Scientist: What is the target, and where does the binder sit on it?

Colleague: It is a transcriptional regulator from Cupriavidus, or possibly one domain of it. The binder is a nanobody, modelled against a mostly helical surface with some adjoining loops. All the structures and effects here come from computation, and none from experiment.

Scientist: The target sequence is: MNTPLNQSALASAVDALGGLSKAATALNVTTNRLANWLKRGVPAERCPDIEAATGVPCEVLRPDVNWQVLRRIPTHVHSNGELQQSVVSGDER

The starting nanobody, numbered sequentially along its chain, is: EVQLVESGGGLVQPGGSLRLSCAASGYTVSRATNGWYRQAPGKGREFVAAILRDGSTYYADSVKGRFTISRDNSKNTVYLQMNSLRAEDTAVYYCAAYVRRGKLKEYWGQGTQVTVSS

Computed backbone of the complex, before any changes:
Amino acid sequence: MNTPLNQSALASAVDALGGLSKAATALNVTTNRLANWLKRGVPAERCPDIEAATGVPCEVLRPDVNWQVLRRIPTHVHSNGELQQSVVSGDER
Amino acid sequence: EVQLVESGGGLVQPGGSLRLSCAASGYTVSRATNGWYRQAPGKGREFVAAILRDGSTYYADSVKGRFTISRDNSKNTVYLQMNSLRAEDTAVYYCAAYVRRGKLKEYWGQGTQVTVSS
Repeated sequence: MNTPLNQSALASAVDALGGLSKAATALNVTTNRLANWLKRGVPAERCPDIEAATGVPCEVLRPDVNWQVLRRIPTHVHSNGELQQSVVSGDER
Repeated sequence: EVQLVESGGGLVQPGGSLRLSCAASGYTVSRATNGWYRQAPGKGREFVAAILRDGSTYYADSVKGRFTISRDNSKNTVYLQMNSLRAEDTAVYYCAAYVRRGKLKEYWGQGTQVTVSS
């Protein structure tokens, strides 16, 4: 099996959510901002929200970020009892 | 109820191979993101591999070329083939899935121990 058609896991998630408009609504962002993320990459601080909405792991979205360190500060518990920090949506400027 | 049950862990020598299985129930593996994570004692959770709904696969740099994630939709099972194992691969390996139940929810198995030791 060759390399996947694209290495943008966000694009795969957008398709799974039914396209750009539906995905933008699910992520609570404008379609223009989501399109820009598809072209330029995802801001690190938005990866947890995207993971929660799409199932694409933060580590896939931004492999350059040390998620192991960031995930040590728990804010809620997974269904199997593990703790995980959730990043609250806020001003991204 | 979503359940994930890992199996296939064990003791293996460096350079050896193991195949982990994650038997899923309560959802269809081809309709979800499935992944493998691992945790060594005293360390945080480390991403290993993921397979998305469209079949695309992604790997941590530390395992690329050695590990392969796959799924068998007829058995509703996700696999992790681990080749060329090293001591640093020693960990409890967890199967995880993101499954839509209204909202998307994350589910985890109980883990299977992999020990790579002379």

How do they meet at the outset?

Colleague: The binder's CDR2 lies against the target's Ala9, Ser12, Val56 and Val60, while CDR3 meets Glu51, Thr54 and Gly55. Thr33 in CDR1 also touches target Gly55, and framework Phe47 rests on target Pro57, Glu59 and Val60. Each step makes one or more swaps in the parent sequence, meaning the best design so far, and is compared with it.

Scientist: What does R53W, in CDR2, do?

Colleague: The modelled interface improves. Arg53 only grazes the target's Ala16, whereas Trp53 lies across Ser12, Ala13, Ala16 and Val56. Such small side chains leave room for a broad ring, which probably buries this largely nonpolar patch better than a flexible, charged arginine can. The pose shifts, and binder Thr33 gains a hydrogen bond to the backbone of target Gly55. Trp53 joins the parent sequence.

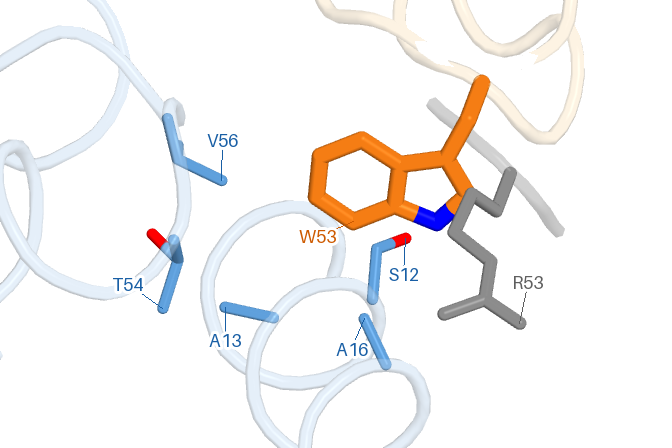
R53W beside target Ser12, Ala13, Ala16 and Val56, with the old side chain in gray, the new one in orange and the target's residues in blue. The close-ups each come from a single predicted structure, whose polar contacts are dashed; only those that persist from model to model count as bonds in the text.

Scientist: And Y58R in CDR2 together with L104R in CDR3?

Colleague: Predicted binding is much weaker. In the parent sequence, Tyr58 rests against target Ala9 and Val60, and Leu104 against target Thr54. The variant has no reliable placement, so its contacts cannot be read. Both swaps bring charge to uncharged surfaces, but this step cannot divide the blame. Neither is kept.

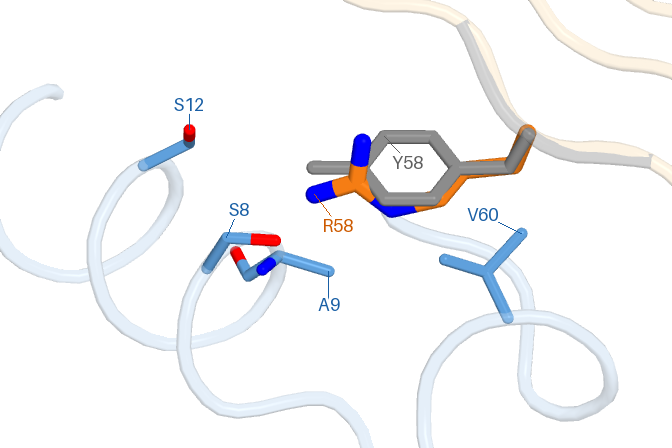
Y58R near target Ser8, Ala9, Ser12 and Val60, with the variant laid onto the parent's pose.

Scientist: What about Y58Q alone?

Colleague: It comes out far behind in the prediction, again without a dependable pose, so changing this position alone is enough to unsettle the model. Glutamine can form hydrogen bonds, but it presumably cannot replace the flat ring covering the target's Ala9 and Val60. Tyr58 stays.

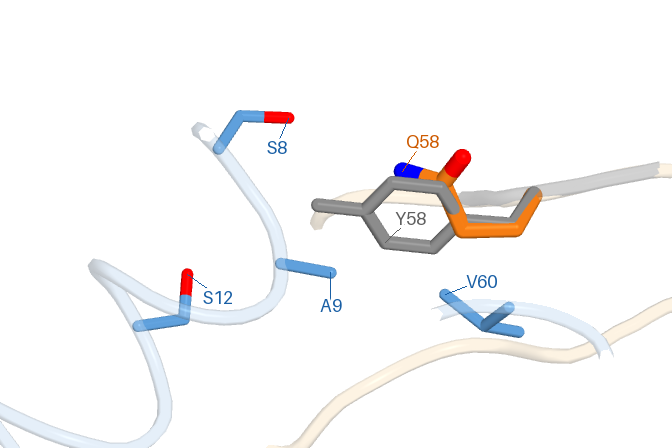
Y58Q near target Ser8, Ala9, Ser12 and Val60, with the variant overlaid on the parent's pose.

Scientist: How does Y98W, in CDR3, fare?

Colleague: It is predicted to stabilize the complex. Tyr98 hydrogen-bonds to target Glu51 and leans on Glu51 and Gly55. Trp98 preserves all that and also reaches Pro57. Its ring NH can donate a hydrogen bond much as a hydroxyl does, while the larger ring likely suits the exposed glycine and proline.

The pose adjusts too. Framework Tyr37 gains a hydrogen bond and packing with target Glu59, and Leu104 reaches target Ala52. Binder Arg45 is no longer close to the like-charged target Arg71, though Thr33 loses its packing against Gly55. Trp98 is carried forward.

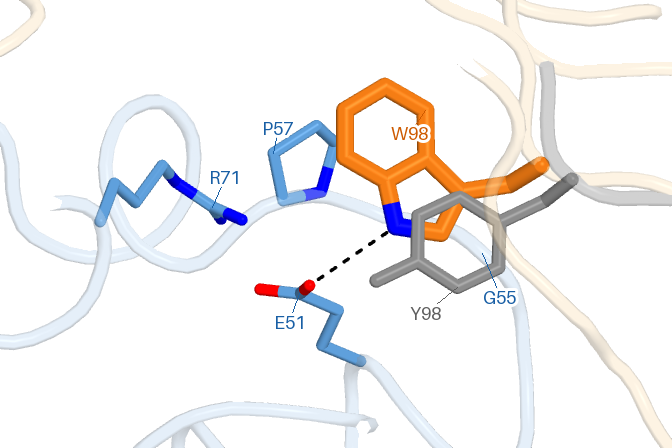
Y98W with target Glu51, Gly55, Pro57 and Arg71.

Scientist: What happens with W53I and Y58S, both in CDR2?

Colleague: The modelled interface deteriorates sharply. In the current parent sequence, Trp53 covers target Ser12, Ala16, Thr54 and Val56, while Ile53 finds no lasting contact. Tyr58, which by now also hydrogen-bonds to the backbone of target Ala9, becomes a serine that touches only Val60, and the pose moves. Both smaller side chains probably leave surface uncovered, though their separate costs are unknown. Both rings stay.

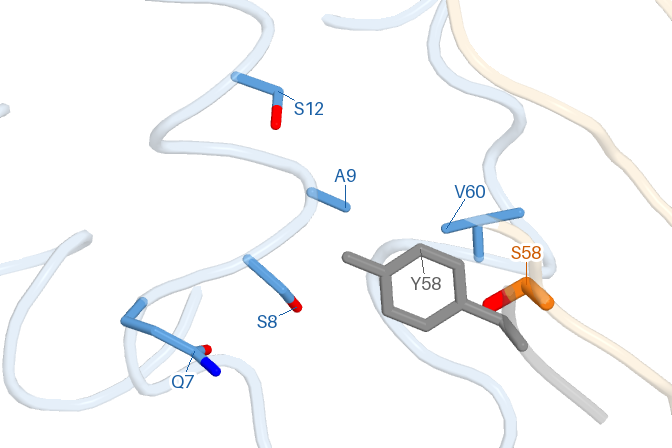
Y58S with target Gln7, Ser8, Ala9, Ser12 and Val60.

Scientist: And reversing a CDR2 charge with D54K?

Colleague: That is predicted to diminish binding. Asp54 hydrogen-bonds to target Ser12. Lys54 trades this for a salt bridge with target Asp15, and in the shifted pose binder Lys105 forms another with target Glu82. Exposed salt bridges often yield little because water competes for the charges, so the short aspartate's bond may simply be worth more. Asp54 is retained.

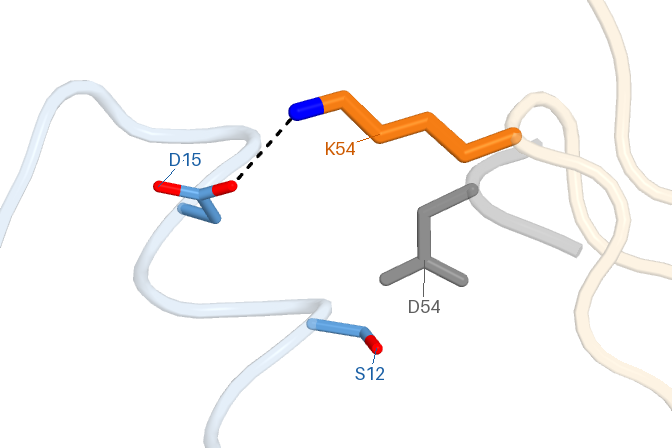
D54K with target Ser12 and Asp15.

Scientist: What does S56N do, further along CDR2?

Colleague: Predicted binding is essentially unchanged. Serine and asparagine both just brush the target's Ser12. Binder Leu52 gains contact with target Val56, and Tyr58 with target Asn6, to no clear benefit. The position seems peripheral enough to accept either small polar residue, and the parent sequence keeps Ser56.

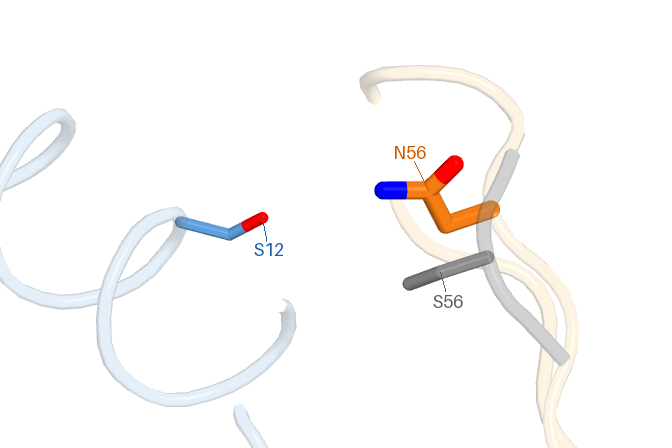
S56N next to target Ser12.

Scientist: How about Y58I?

Colleague: It is predicted to destabilize the complex severely, and the model cannot settle on a pose. Isoleucine is hydrophobic, but it is short and branched, with no hydroxyl. That suggests Tyr58 needs more than greasiness to cover target Ala9 and Val60 and bond to the Ala9 backbone. The swap is dropped.

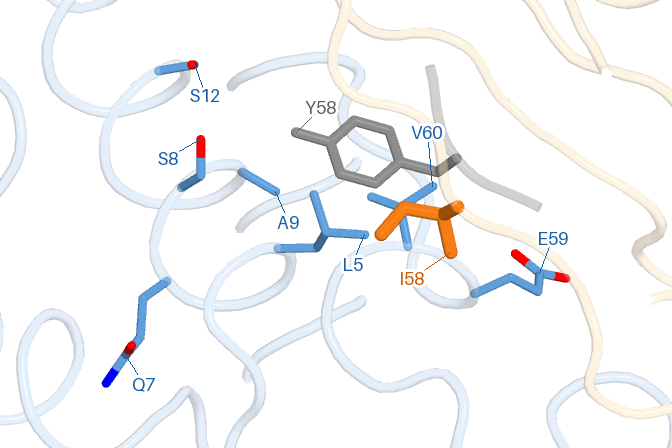
Y58I with target Leu5, Ala9, Ser12, Glu59 and Val60.

Scientist: What comes of L52I with D54G, both in CDR2?

Colleague: The pair comes out far behind in the prediction. Leu52 lightly touches target Ser12 and Val56, and Ile52 brushes only Ser12. Gly54 loses the hydrogen bond to Ser12 and makes no stable contact. The pose shifts, returning binder Arg45 to the vicinity of target Arg71. The lost bond fits the D54K result, but a more flexible loop or the isoleucine's branching could also matter. Neither swap is kept.

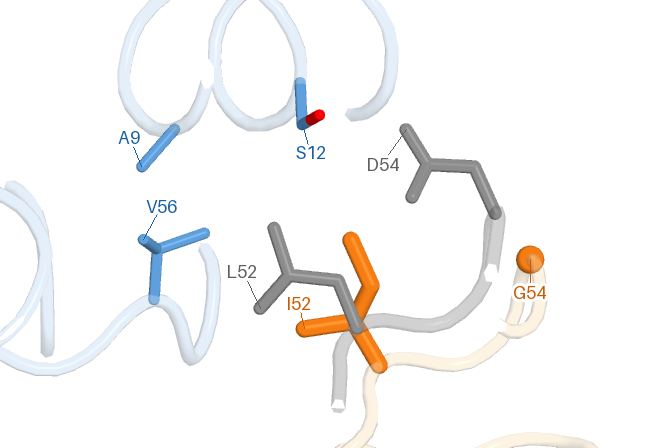
L52I and D54G with target Ala9, Ser12 and Val56.

Scientist: And L104T, in CDR3?

Colleague: It comes out about level in the prediction. Leu104 lies against target Ala52, Thr54 and Gly55. Thr104 touches only Ala52 but hydrogen-bonds to its backbone, and the pose changes so that binder Arg100 meets target Thr54. The new interactions may offset the lost packing. Leu104 remains in the parent sequence.

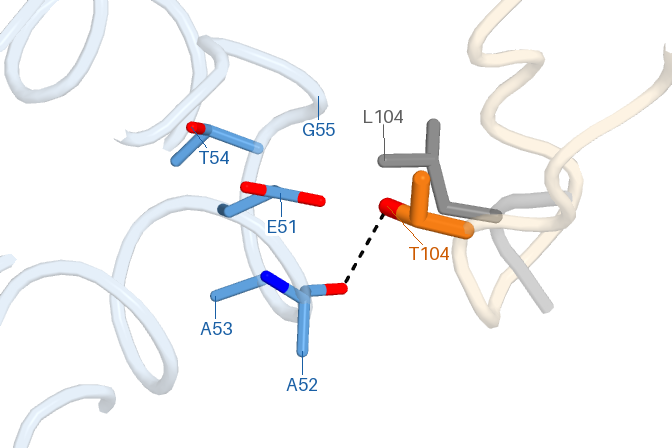
L104T with target Glu51, Ala52, Ala53, Thr54 and Gly55.

Scientist: What does W98N do in the same loop?

Colleague: Predicted binding is weaker. Asn98 keeps contact with target Gly55 but loses Pro57 and Glu51, hydrogen bond included. As the pose moves, Tyr37 lets go of target Glu59 and Leu104 of target Ala52, although Thr33 picks up Gly55 and Leu52 picks up Ala9. Asparagine appears too short to span what tryptophan spans, so Trp98 stays.

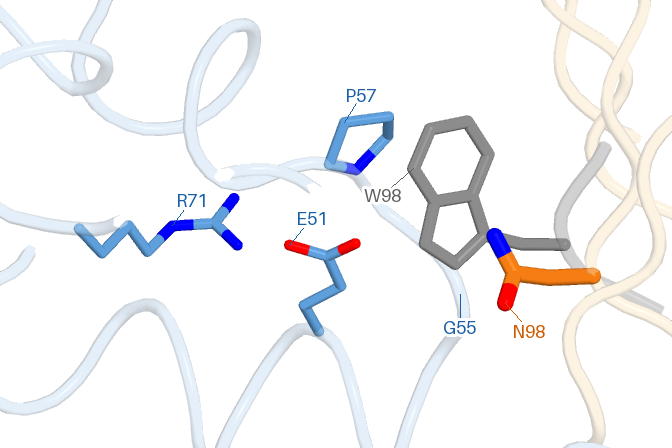
W98N with target Glu51, Gly55, Pro57 and Arg71.

Scientist: What about L52P plus Y58L, in CDR2?

Colleague: The modelled interface deteriorates badly, leaving no trustworthy pose. Leu58 lacks the ring and hydroxyl that tyrosine presents to target Ala9 and Val60. Leu52 has only slight contact with target Ser12 and Val56, but proline could distort the backbone leading into the loop. Either might be responsible, and both are discarded.

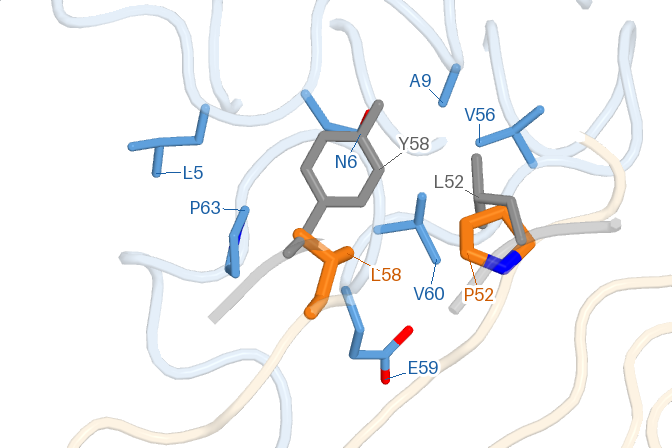
Y58L and L52P with target Leu5, Ala9, Val56, Glu59 and Val60.

Scientist: And Y58F, which removes only the hydroxyl?

Colleague: It comes out behind in the prediction. Phe58 still sits against target Ala9 and Val60, but the hydrogen bond to the Ala9 backbone is gone. The loss is milder than with glutamine or isoleucine, which suggests that the ring and the hydroxyl each contribute. Tyr58 is retained.

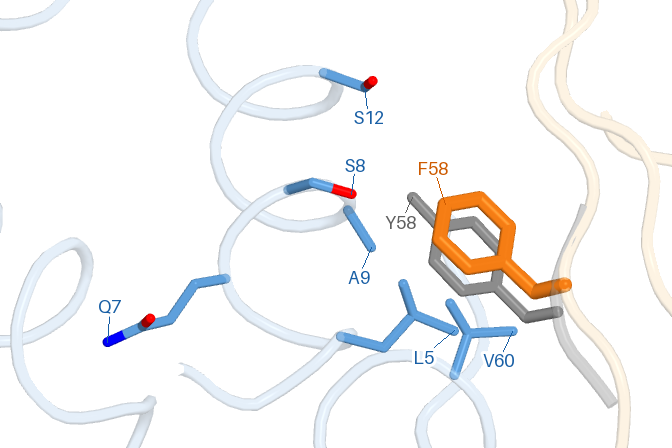
Y58F with target Leu5, Ser8, Ala9, Ser12 and Val60.

Scientist: How do L104I and E106Q, both in CDR3, fare together?

Colleague: They are predicted to boost binding. Ile104 meets the same target residues as leucine: Ala52, Thr54 and Gly55. Glu106 sits near the like-charged target Glu51, whereas neutral Gln106 lightly touches Glu51 and Arg71. The pose shifts, bringing framework Arg45 and Trp108 against target Arg71, and Leu52 against target Ala9. Relief of charge repulsion is a plausible reason, but neither swap is tested alone. Both enter the parent sequence.

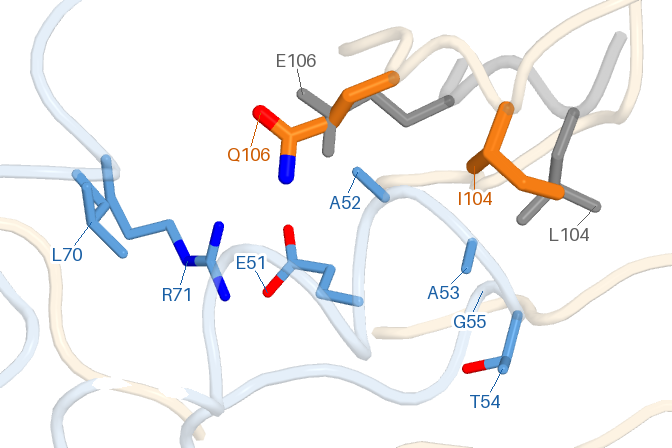
L104I and E106Q with target Glu51, Ala52, Thr54, Gly55 and Arg71.

Scientist: What happens with S56P and Y58T, in CDR2?

Colleague: They are predicted to destabilize the complex. Pro56 skims target Ser8 as well as Ser12. Thr58 touches target Leu5 and Val60 but gives up Ala9 and its backbone hydrogen bond. In the altered pose, binder Tyr37 loses its hydrogen bond and packing with target Arg71, and Arg45 loses its contact there too. Binder Gly44 gains a backbone hydrogen bond to target Gln68, and Leu52 meets Val56.

Losing the tyrosine probably matters, though the contacts don't explain why this pair suffers less than most variants at position 58. Neither swap is adopted.

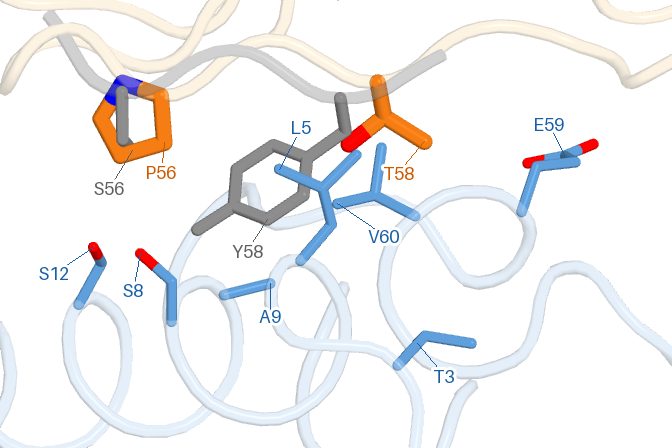
Y58T and S56P with target Leu5, Ser8, Ala9, Ser12 and Val60.

Scientist: And K105I, in CDR3?

Colleague: The modelled interface is about as good as before. Neither lysine nor isoleucine holds a persistent contact with the target, so the added hydrophobic surface seems to have nothing to bury against. The pose shifts, with Tyr58 gaining target Asn6 and Arg45 losing target Arg71. Lys105 stays.

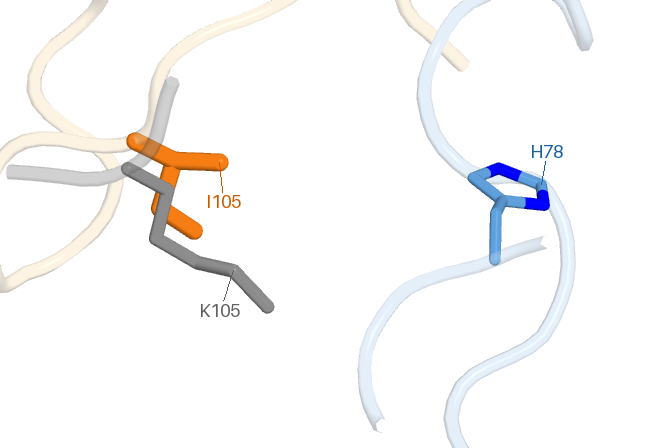
K105I with target His78.

Scientist: Which design is best overall?

Colleague: The one carrying R53W, Y98W, L104I and E106Q. Its predicted binding is much stronger than the starting design's, and its interface is modelled with confidence, though whether it really binds is unknown.

Its sequence is: EVQLVESGGGLVQPGGSLRLSCAASGYTVSRATNGWYRQAPGKGREFVAAILWDGSTYYADSVKGRFTISRDNSKNTVYLQMNSLRAEDTAVYYCAAWVRRGKIKQYWGQGTQVTVSS

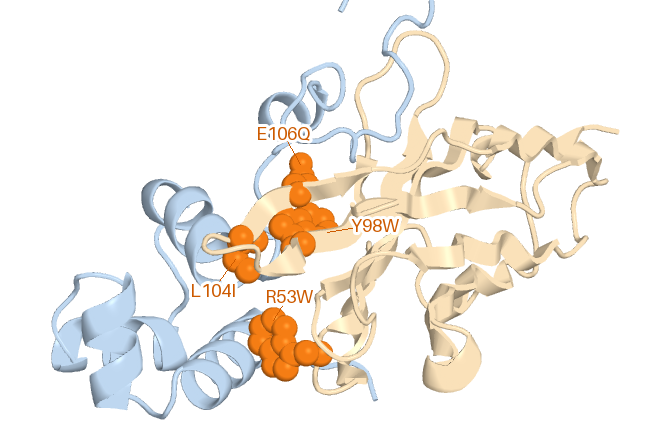
The whole final complex, with the target in pale blue, the binder in pale orange and the side chains that differ from the start as orange spheres.

Scientist: So what does this target want from a binder?

Colleague: The predictions favor large aromatic side chains over its small surface residues. Binder Trp53 covers target Ser12, Ala13, Ala16 and Val56, and Trp98 spans Glu51, Gly55 and Pro57 while bonding to Glu51. Position 58 favors tyrosine above every replacement tried, apparently for both its ring and its bond to the Ala9 backbone. Asp54 is preferred beside target Ser12, and Ile104 with neutral Gln106 suits the stretch from Glu51 to Gly55. Framework Tyr37, Arg45, Phe47 and Trp108 extend the interface across target Glu59, Val60 and Arg71.

Binder positions 56, 104 and 105 tolerate some change, with no predicted gain from the single swaps tried. The predictions argue against replacing Tyr58, shrinking the tryptophans, giving up the hydrogen bond to Ser12 even for a salt bridge and, more tentatively, leaving a negative charge beside the target's Glu51.